The starting design is a 122-residue nanobody that sits with all three CDR loops against its target, a TIGR03618 family F420-dependent PPOX class oxidoreductase from Halobacteria. All structures and binding effects described here are computed predictions, not experimental findings.

Target sequence: MASIPAEFQDLFEKQTFAHIATLLPNGAPHVTPVWIDYDADADRLLVNTERDRRKEKNVRNDPRVAVSMTDPDNPYRMLSVTGEVDELTTDGAREHIDELAQRYVGEDEYPNPIQTERVLVSIRPDHVSHFEG

Starting design: QWQLVESGGGLVQAGGSLRLSCTASGFSVDDYAIGWYRQTAGNEREWVAFINDNGYTNYADSVKGRFTISRDNAKNTVYLQMNSLKPEDTAVYYCATGSDPILPNEKFVAYWGQGTPVTVSS

Predicted structure:
């Protein structure tokens, strides 16, 4: 288990895009850009998705994930995490996506219809690498 | 290599219809969210519609009720059926895959097609 370095936690306070890799049922990688958050008290990366989206199904089948992100203000400043999903919950997930909408697009609420349930994905960091060029 | 290729654009009279196609290669369209965006000269691209990998759809208010997005997994293709076209629908239409969640903002798009022009005459 590893922690996100304090000097890189500012990435979770601005409009940083991350790419999350999950495993398809056949073992092939699946990667999409996502909004990213960090719960410093729990030391967990947070991704918000919807029930039955491909990444949500993937992590229910195999919890191994990787996340990569670059600083939107410095493309040579990077943070990468490998780890495992250790919680999937709907509790607080709607409030969380609304908080992310405020950060990323300046809206009080998430602007797209929610067709099923929001799912909050908690990722335990197992390995953290970072660099700044 | 991953590609998105649009087709089906052209000239049409107001009130008419067109069907746009977005064919993907290198990945399966049901593994990713696919959206349509459009751009008029001198303006930013605006989103039009999307279909998520779980099959759910959403539309911009300006096209709701007139446009329908759909997916044919066997042909690895997403369609945009555009009915009751208006001159203000004139634009270059792009298909794209991007962030999850998908949002009406082009900075969240990871891959764009090359675009297909649509002109609606009055």
């Amino acid at each position: 288990m590893a922690s996100i370095p304090a000097e890189f936690q500012d990435l979770f306070e601005k409009q940083t895009f991350a790419h999350i890799a999950t495993l398809l049922p056949n073992g092939a990688p699946h990667v999409t850009p996502v909004w990213i958050d960090y719960d410093a008290d729990a030391d967990r990366l947070l991704v918000n998705t919807e029930r039955d989206r491909r990444k949500e199904k993937n992590v229910r089948n195999d919890p191994r994930v990787a996340v990569s992100m670059t600083d939107p203000d410095n493309p040579y400043r990077m943070l990468s995490v490998t780890g495992e999903v250790d919680e999937l919950t709907t509790d607080g997930a709607r409030e969380h996506i609304d908080e992310l909408a405020q950060r990323y697009v300046g809206e009080d609420e998430y602007p797209n219809p929610i067709q099923t349930e929001r799912v909050l994905v908690s990722i335990r960091p197992d390995h953290v690498s970072h660099f700044e060029g | 290599q991953w590609q998105l290729v649009e087709s089906g654009g052209g000239l049409v009279q107001a009130g008419g219809s067109l069907r746009l196609s977005c064919t993907a290669s290198g990945f399966s369209v049901d593994d990713y969210a696919i959206g349509w965006y459009r751009q008029t000269a001198g303006n930013e691209r605006e989103w039009v519609a999307f279909i998520n990998d779980n099959g759910y759809t959403n539309y911009a208010d300006s096209v709701k009720g007139r446009f329908t997005i759909s997916r044919d997994n066997a042909k690895n293709t997403v369609y945009l059926q555009m009915n009751s076209l208006k001159p203000e629908d004139t634009a270059v239409y792009y298909c794209a895959t991007g962030s999850d969640p998908i949002l009406p903002n082009e900075k969240f798009v990871a891959y764009w097609g090359q675009g297909t022009p649509v002109t609606v005459s009055s």

Residues are numbered sequentially along each chain, not by an antibody scheme. In CDR1, binder D31 and Y32 meet target H30, T32 and R54. CDR2 lies along target D52, R53 and R54 and reaches P113, Q115 and T116. In CDR3, binder D100 forms salt bridges with target R53 and K55, while S99, P101 and F108 rest on a largely nonpolar surface.

The first variant combines Y56H, P101D and I102F. Beforehand, binder Y56 lies against target Q115 and T116, P101 rests on target W35 and Y110, and I102 grazes target Y110 and N112. Predicted affinity goes up, and all three edits enter the running best. H56 keeps the packing and adds a hydrogen bond to target E50, D101 makes only glancing contacts, and F102 settles against target F17, P33, V34 and W35. The new bond and the aromatic packing may both help, but this variant cannot separate them.

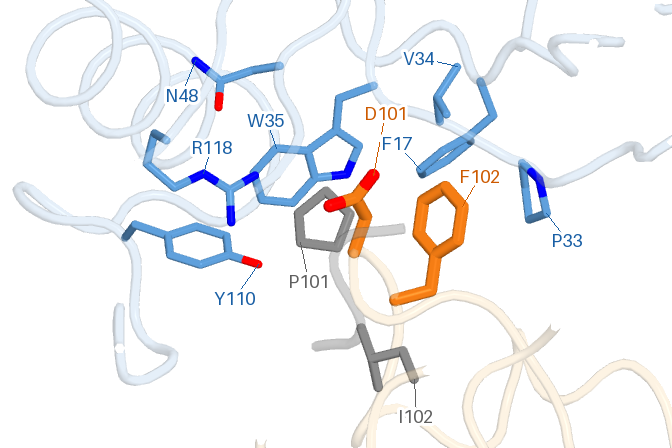
P101D and I102F near target F17, W35 and Y110, with old side chains gray, new ones orange and target residues blue. The close-ups each come from a single predicted structure, whose polar contacts are dashed; the discussion ignores those that don't recur across predictions.

The next variant carries Y32Q, F50Y and N54K. Binder Y32 leans on target H30 and T32, F50 has no stable contact, and N54 hydrogen-bonds to target E50 and the R51 backbone while touching D52 and R53. Affinity is estimated to be far lower than that of the running best. No reliable bound structure emerges. Lysine may suit this basic loop poorly, though any of the edits could be responsible.

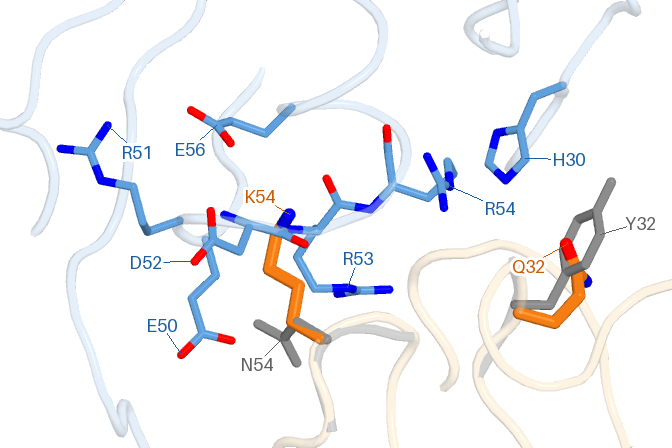
N54K and Y32Q laid onto the earlier design's pose, near target H30, E50 and R53.

N52D changes a binder asparagine that rests against target R53. The model predicts a large loss in affinity and cannot place the binder with confidence. An acid beside arginine looks attractive, but target E50 is also nearby, and the site may need a neutral amide.

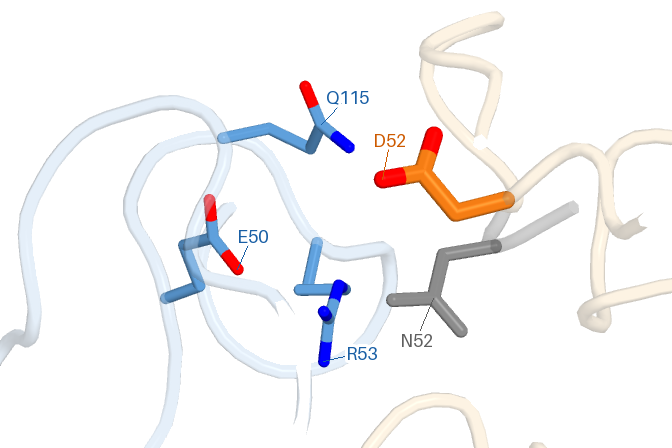
N52D with target E50, R53 and Q115.

D31W replaces a binder residue that forms a salt bridge with target R54 and a backbone hydrogen bond to H30. The variant is predicted to bind about as well, and the edit is not kept. W31 retains the backbone bond and trades the salt bridge for contact with target L24, which plausibly offsets the loss.

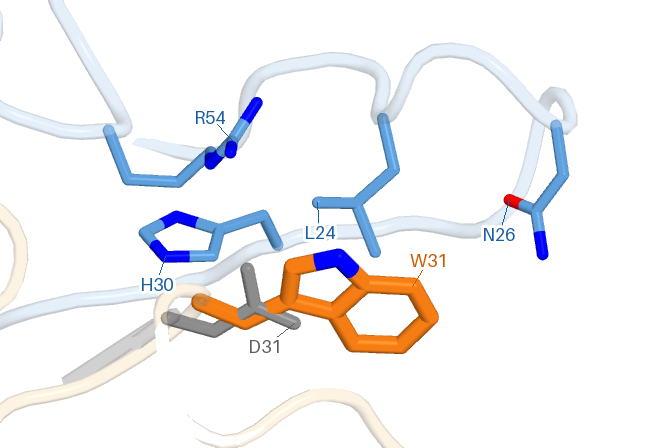
D31W with target L24, H30 and R54.

N54W, H56R and T57N come together in CDR2. Binder N54 bonds to target E50 and R51, H56 bonds to E50 and touches Q115 and T116, and the T57 backbone bonds to Q115. The computed effect on binding is strongly detrimental. Without a dependable pose, added bulk and positive charge are only suspects, and no single edit can be blamed.

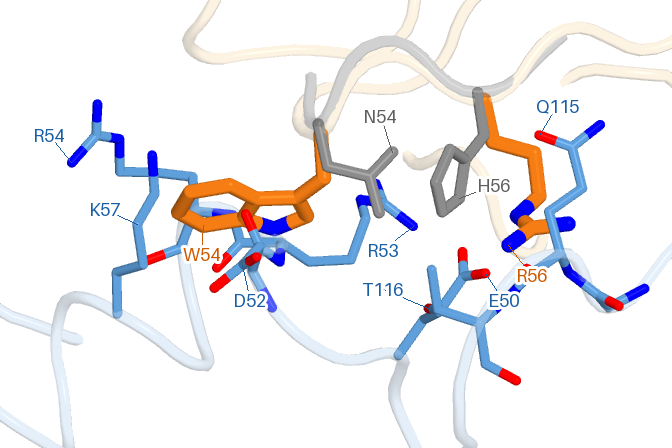
N54W and H56R laid onto the earlier design's pose, near target E50, R53 and Q115.

N52P puts proline at the binder position that lies against target R53. This variant is expected to bind far less tightly than the running best. Its placement is uncertain. Proline removes the side-chain amide and constrains the backbone, which may distort CDR2.

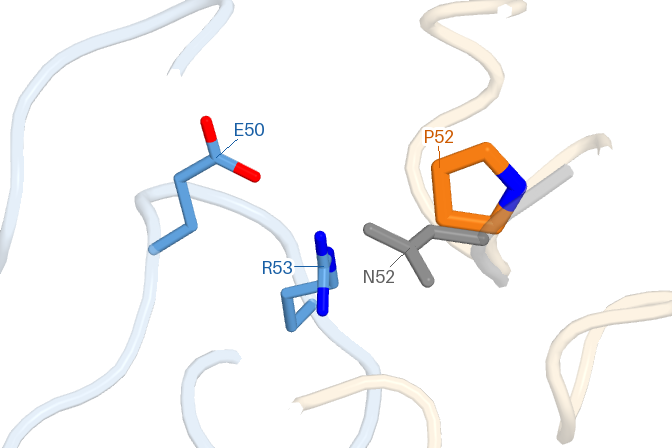
N52P with target E50 and R53.

N54Y alone replaces the binder asparagine that bonds to target E50 and R51. Predicted affinity drops sharply, and no convincing complex results. The likely cause is that a large ring cannot reproduce the amide's close hydrogen bonds.

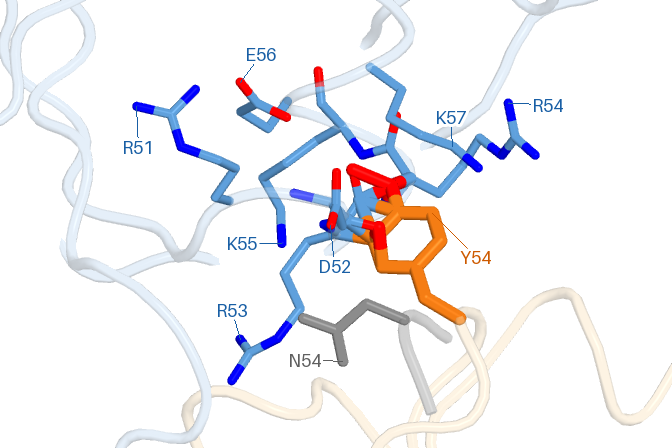
N54Y with target R51, D52 and R53.

N52W enlarges the binder side chain resting on target R53. Affinity is estimated to be lower than that of the running best. W52 still touches R53, but binder T57 loses its backbone bond to target Q115, while binder N58, D101 and F102 gain hydrogen bonds. The bulk seems to force a rearrangement that these bonds do not repay.

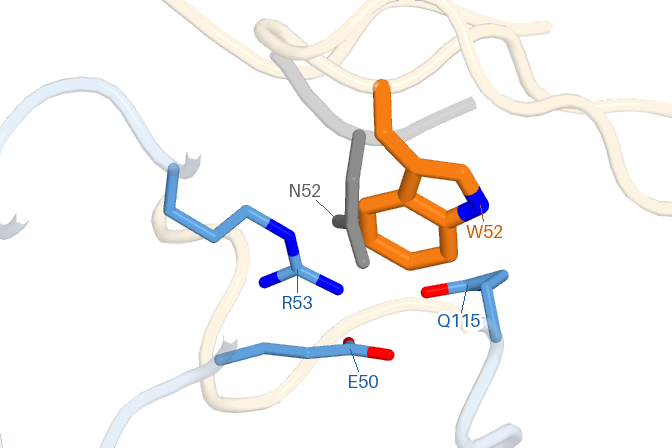
N52W with target E50, R53 and Q115.

D30E lengthens a CDR1 acid that only brushes target R54. The binder shows a predicted gain in affinity, and this variant becomes the running best. E30 has no persistent contact with the target, so the contacts do not explain the gain.

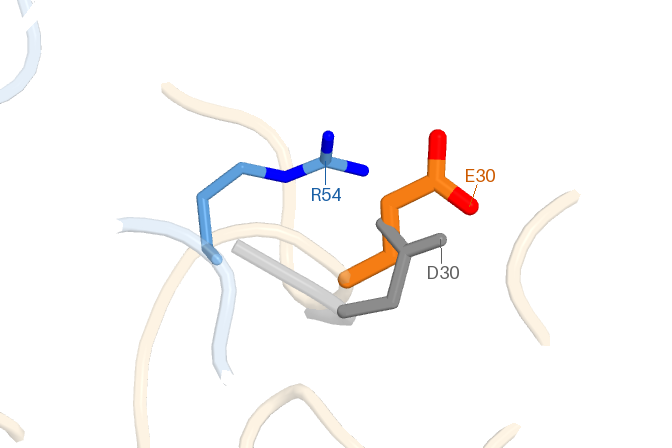
D30E with target R54.

N52R exchanges the binder asparagine beside target R53 for arginine. The variant is predicted to bind worse. R52 keeps the contact but brings two positive charges together, a probable source of repulsion. Binder D101 also loses a hydrogen bond to target Y110, although it gains a salt bridge to K55, and binder D100 gains a backbone bond to R53.

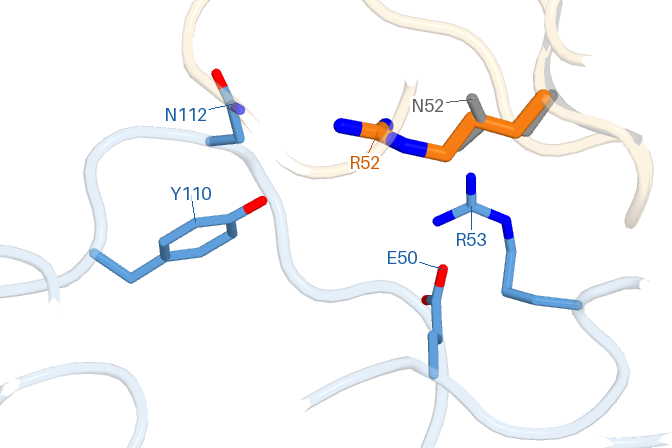
N52R with target E50, R53 and Y110.

H56Y restores the starting tyrosine where binder H56 now hydrogen-bonds to target E50 and Q115 and touches T116. The modelled effect on binding is detrimental, so histidine stays. Y56 merely rests on Q115, and binder N54 loses its own bond to E50. This isolates one of the first variant's edits and suggests that histidine supports a polar network around E50.

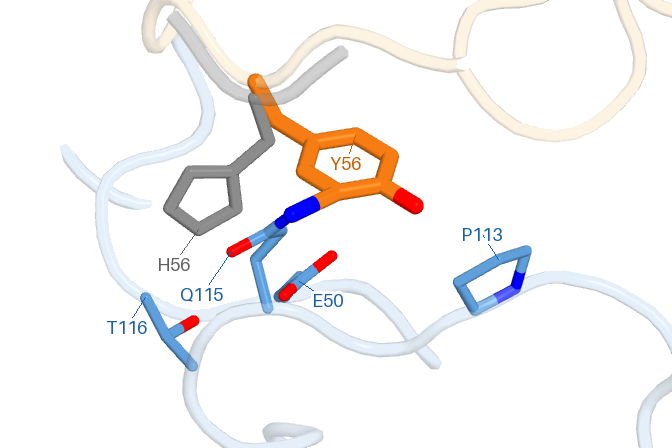
H56Y with target E50, Q115 and T116.

Another variant joins N54E, N58V and P104H. Binder N54 bonds to target E50 and R51, N58 lies on target P113, and P104 skims target N112. The variant is expected to bind much more weakly than the running best, and it yields no trustworthy pose. Glutamate beside target E50 may be repelled and would lack the amide's hydrogen-bond donor, but the other edits may contribute.

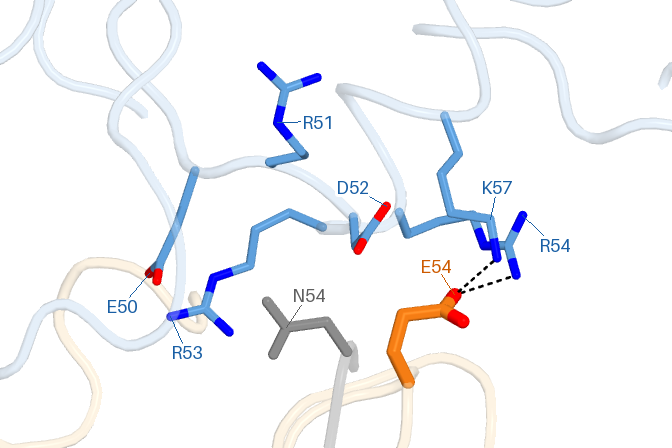
N54E with target E50, R51 and R53.

N58K alters the binder residue lying on target P113. Predicted affinity goes down. K58 still touches P113, so the contacts leave the decline unexplained.

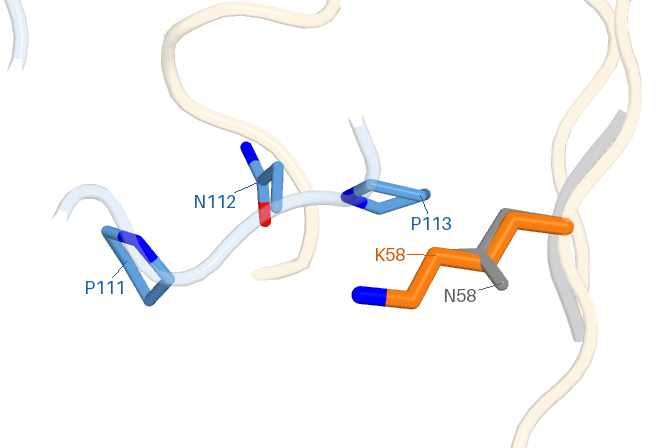
N58K with target P111, N112 and P113.

A110E changes a CDR3 alanine that has no stable target contact. Affinity is estimated to be higher than that of the running best, and the edit is carried forward. Binder E110 lies against target H19 and hydrogen-bonds to it, probably providing an anchor beyond alanine's reach. Packing also shifts: binder L103 gains target W35 and P111, F102 leaves target F17 and V34, and D100 stops packing against target R53 while keeping its salt bridge.

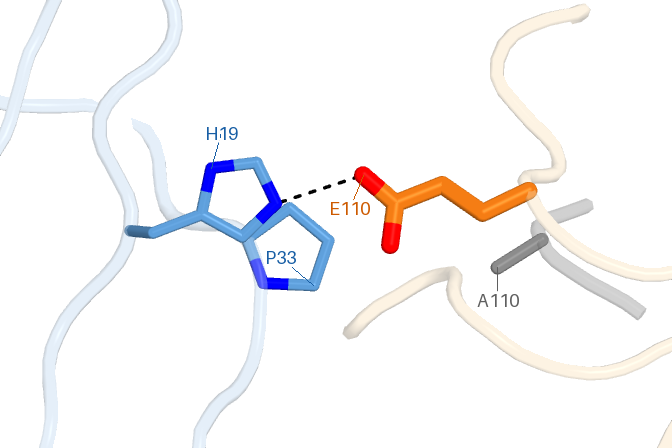
A110E with target H19 and P33.

D100Y replaces the binder aspartate that pairs with target R53 and K55 and bonds to R53 through its backbone. The model predicts a large loss in affinity, with no well-defined binding mode. Tyrosine cannot form either salt bridge, which is the likeliest reason.

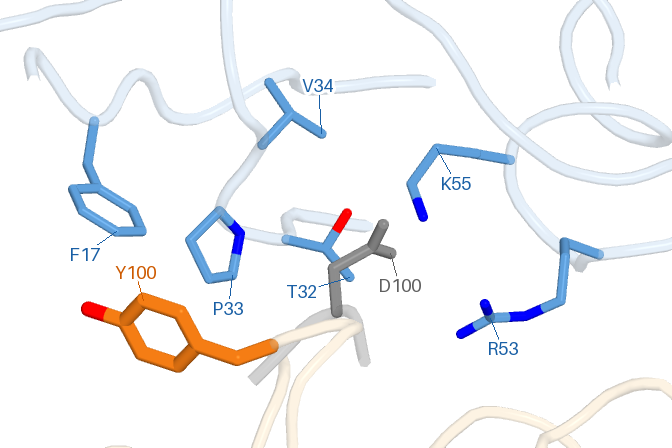
D100Y with target P33, R53 and K55.

The best design overall carries D30E, Y56H, P101D, I102F and A110E. It is predicted to bind far better than the starting design, with moderate confidence in the modelled interface.

Final design: QWQLVESGGGLVQAGGSLRLSCTASGFSVEDYAIGWYRQTAGNEREWVAFINDNGHTNYADSVKGRFTISRDNAKNTVYLQMNSLKPEDTAVYYCATGSDDFLPNEKFVEYWGQGTPVTVSS

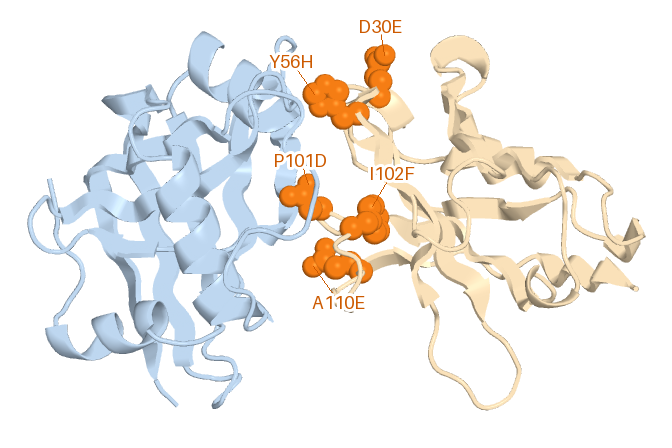
The whole final complex, with the target pale blue, the binder pale orange and side chains that differ from the start as orange spheres.

The predictions favor a binder that meets the target's basic R53, R54 and K55 with acids. Binder D100 has the clearest support, with D53 and D101 forming further salt bridges, whereas D31 can give way to tryptophan. In CDR2 they favor compact polar side chains: N52 against target R53, N54 and H56 bonding to target E50, and asparagine over lysine at 58. Glutamate is preferred at binder 110, where it reaches target H19, and at binder 30 for reasons that remain unclear. Binder Y32, L103 and F108 supply aromatic and nonpolar packing, though none is tested alone. The changes to avoid are charge, bulk or proline at binder 52, a large ring at 54, tyrosine at 56, and loss of the acid at 100.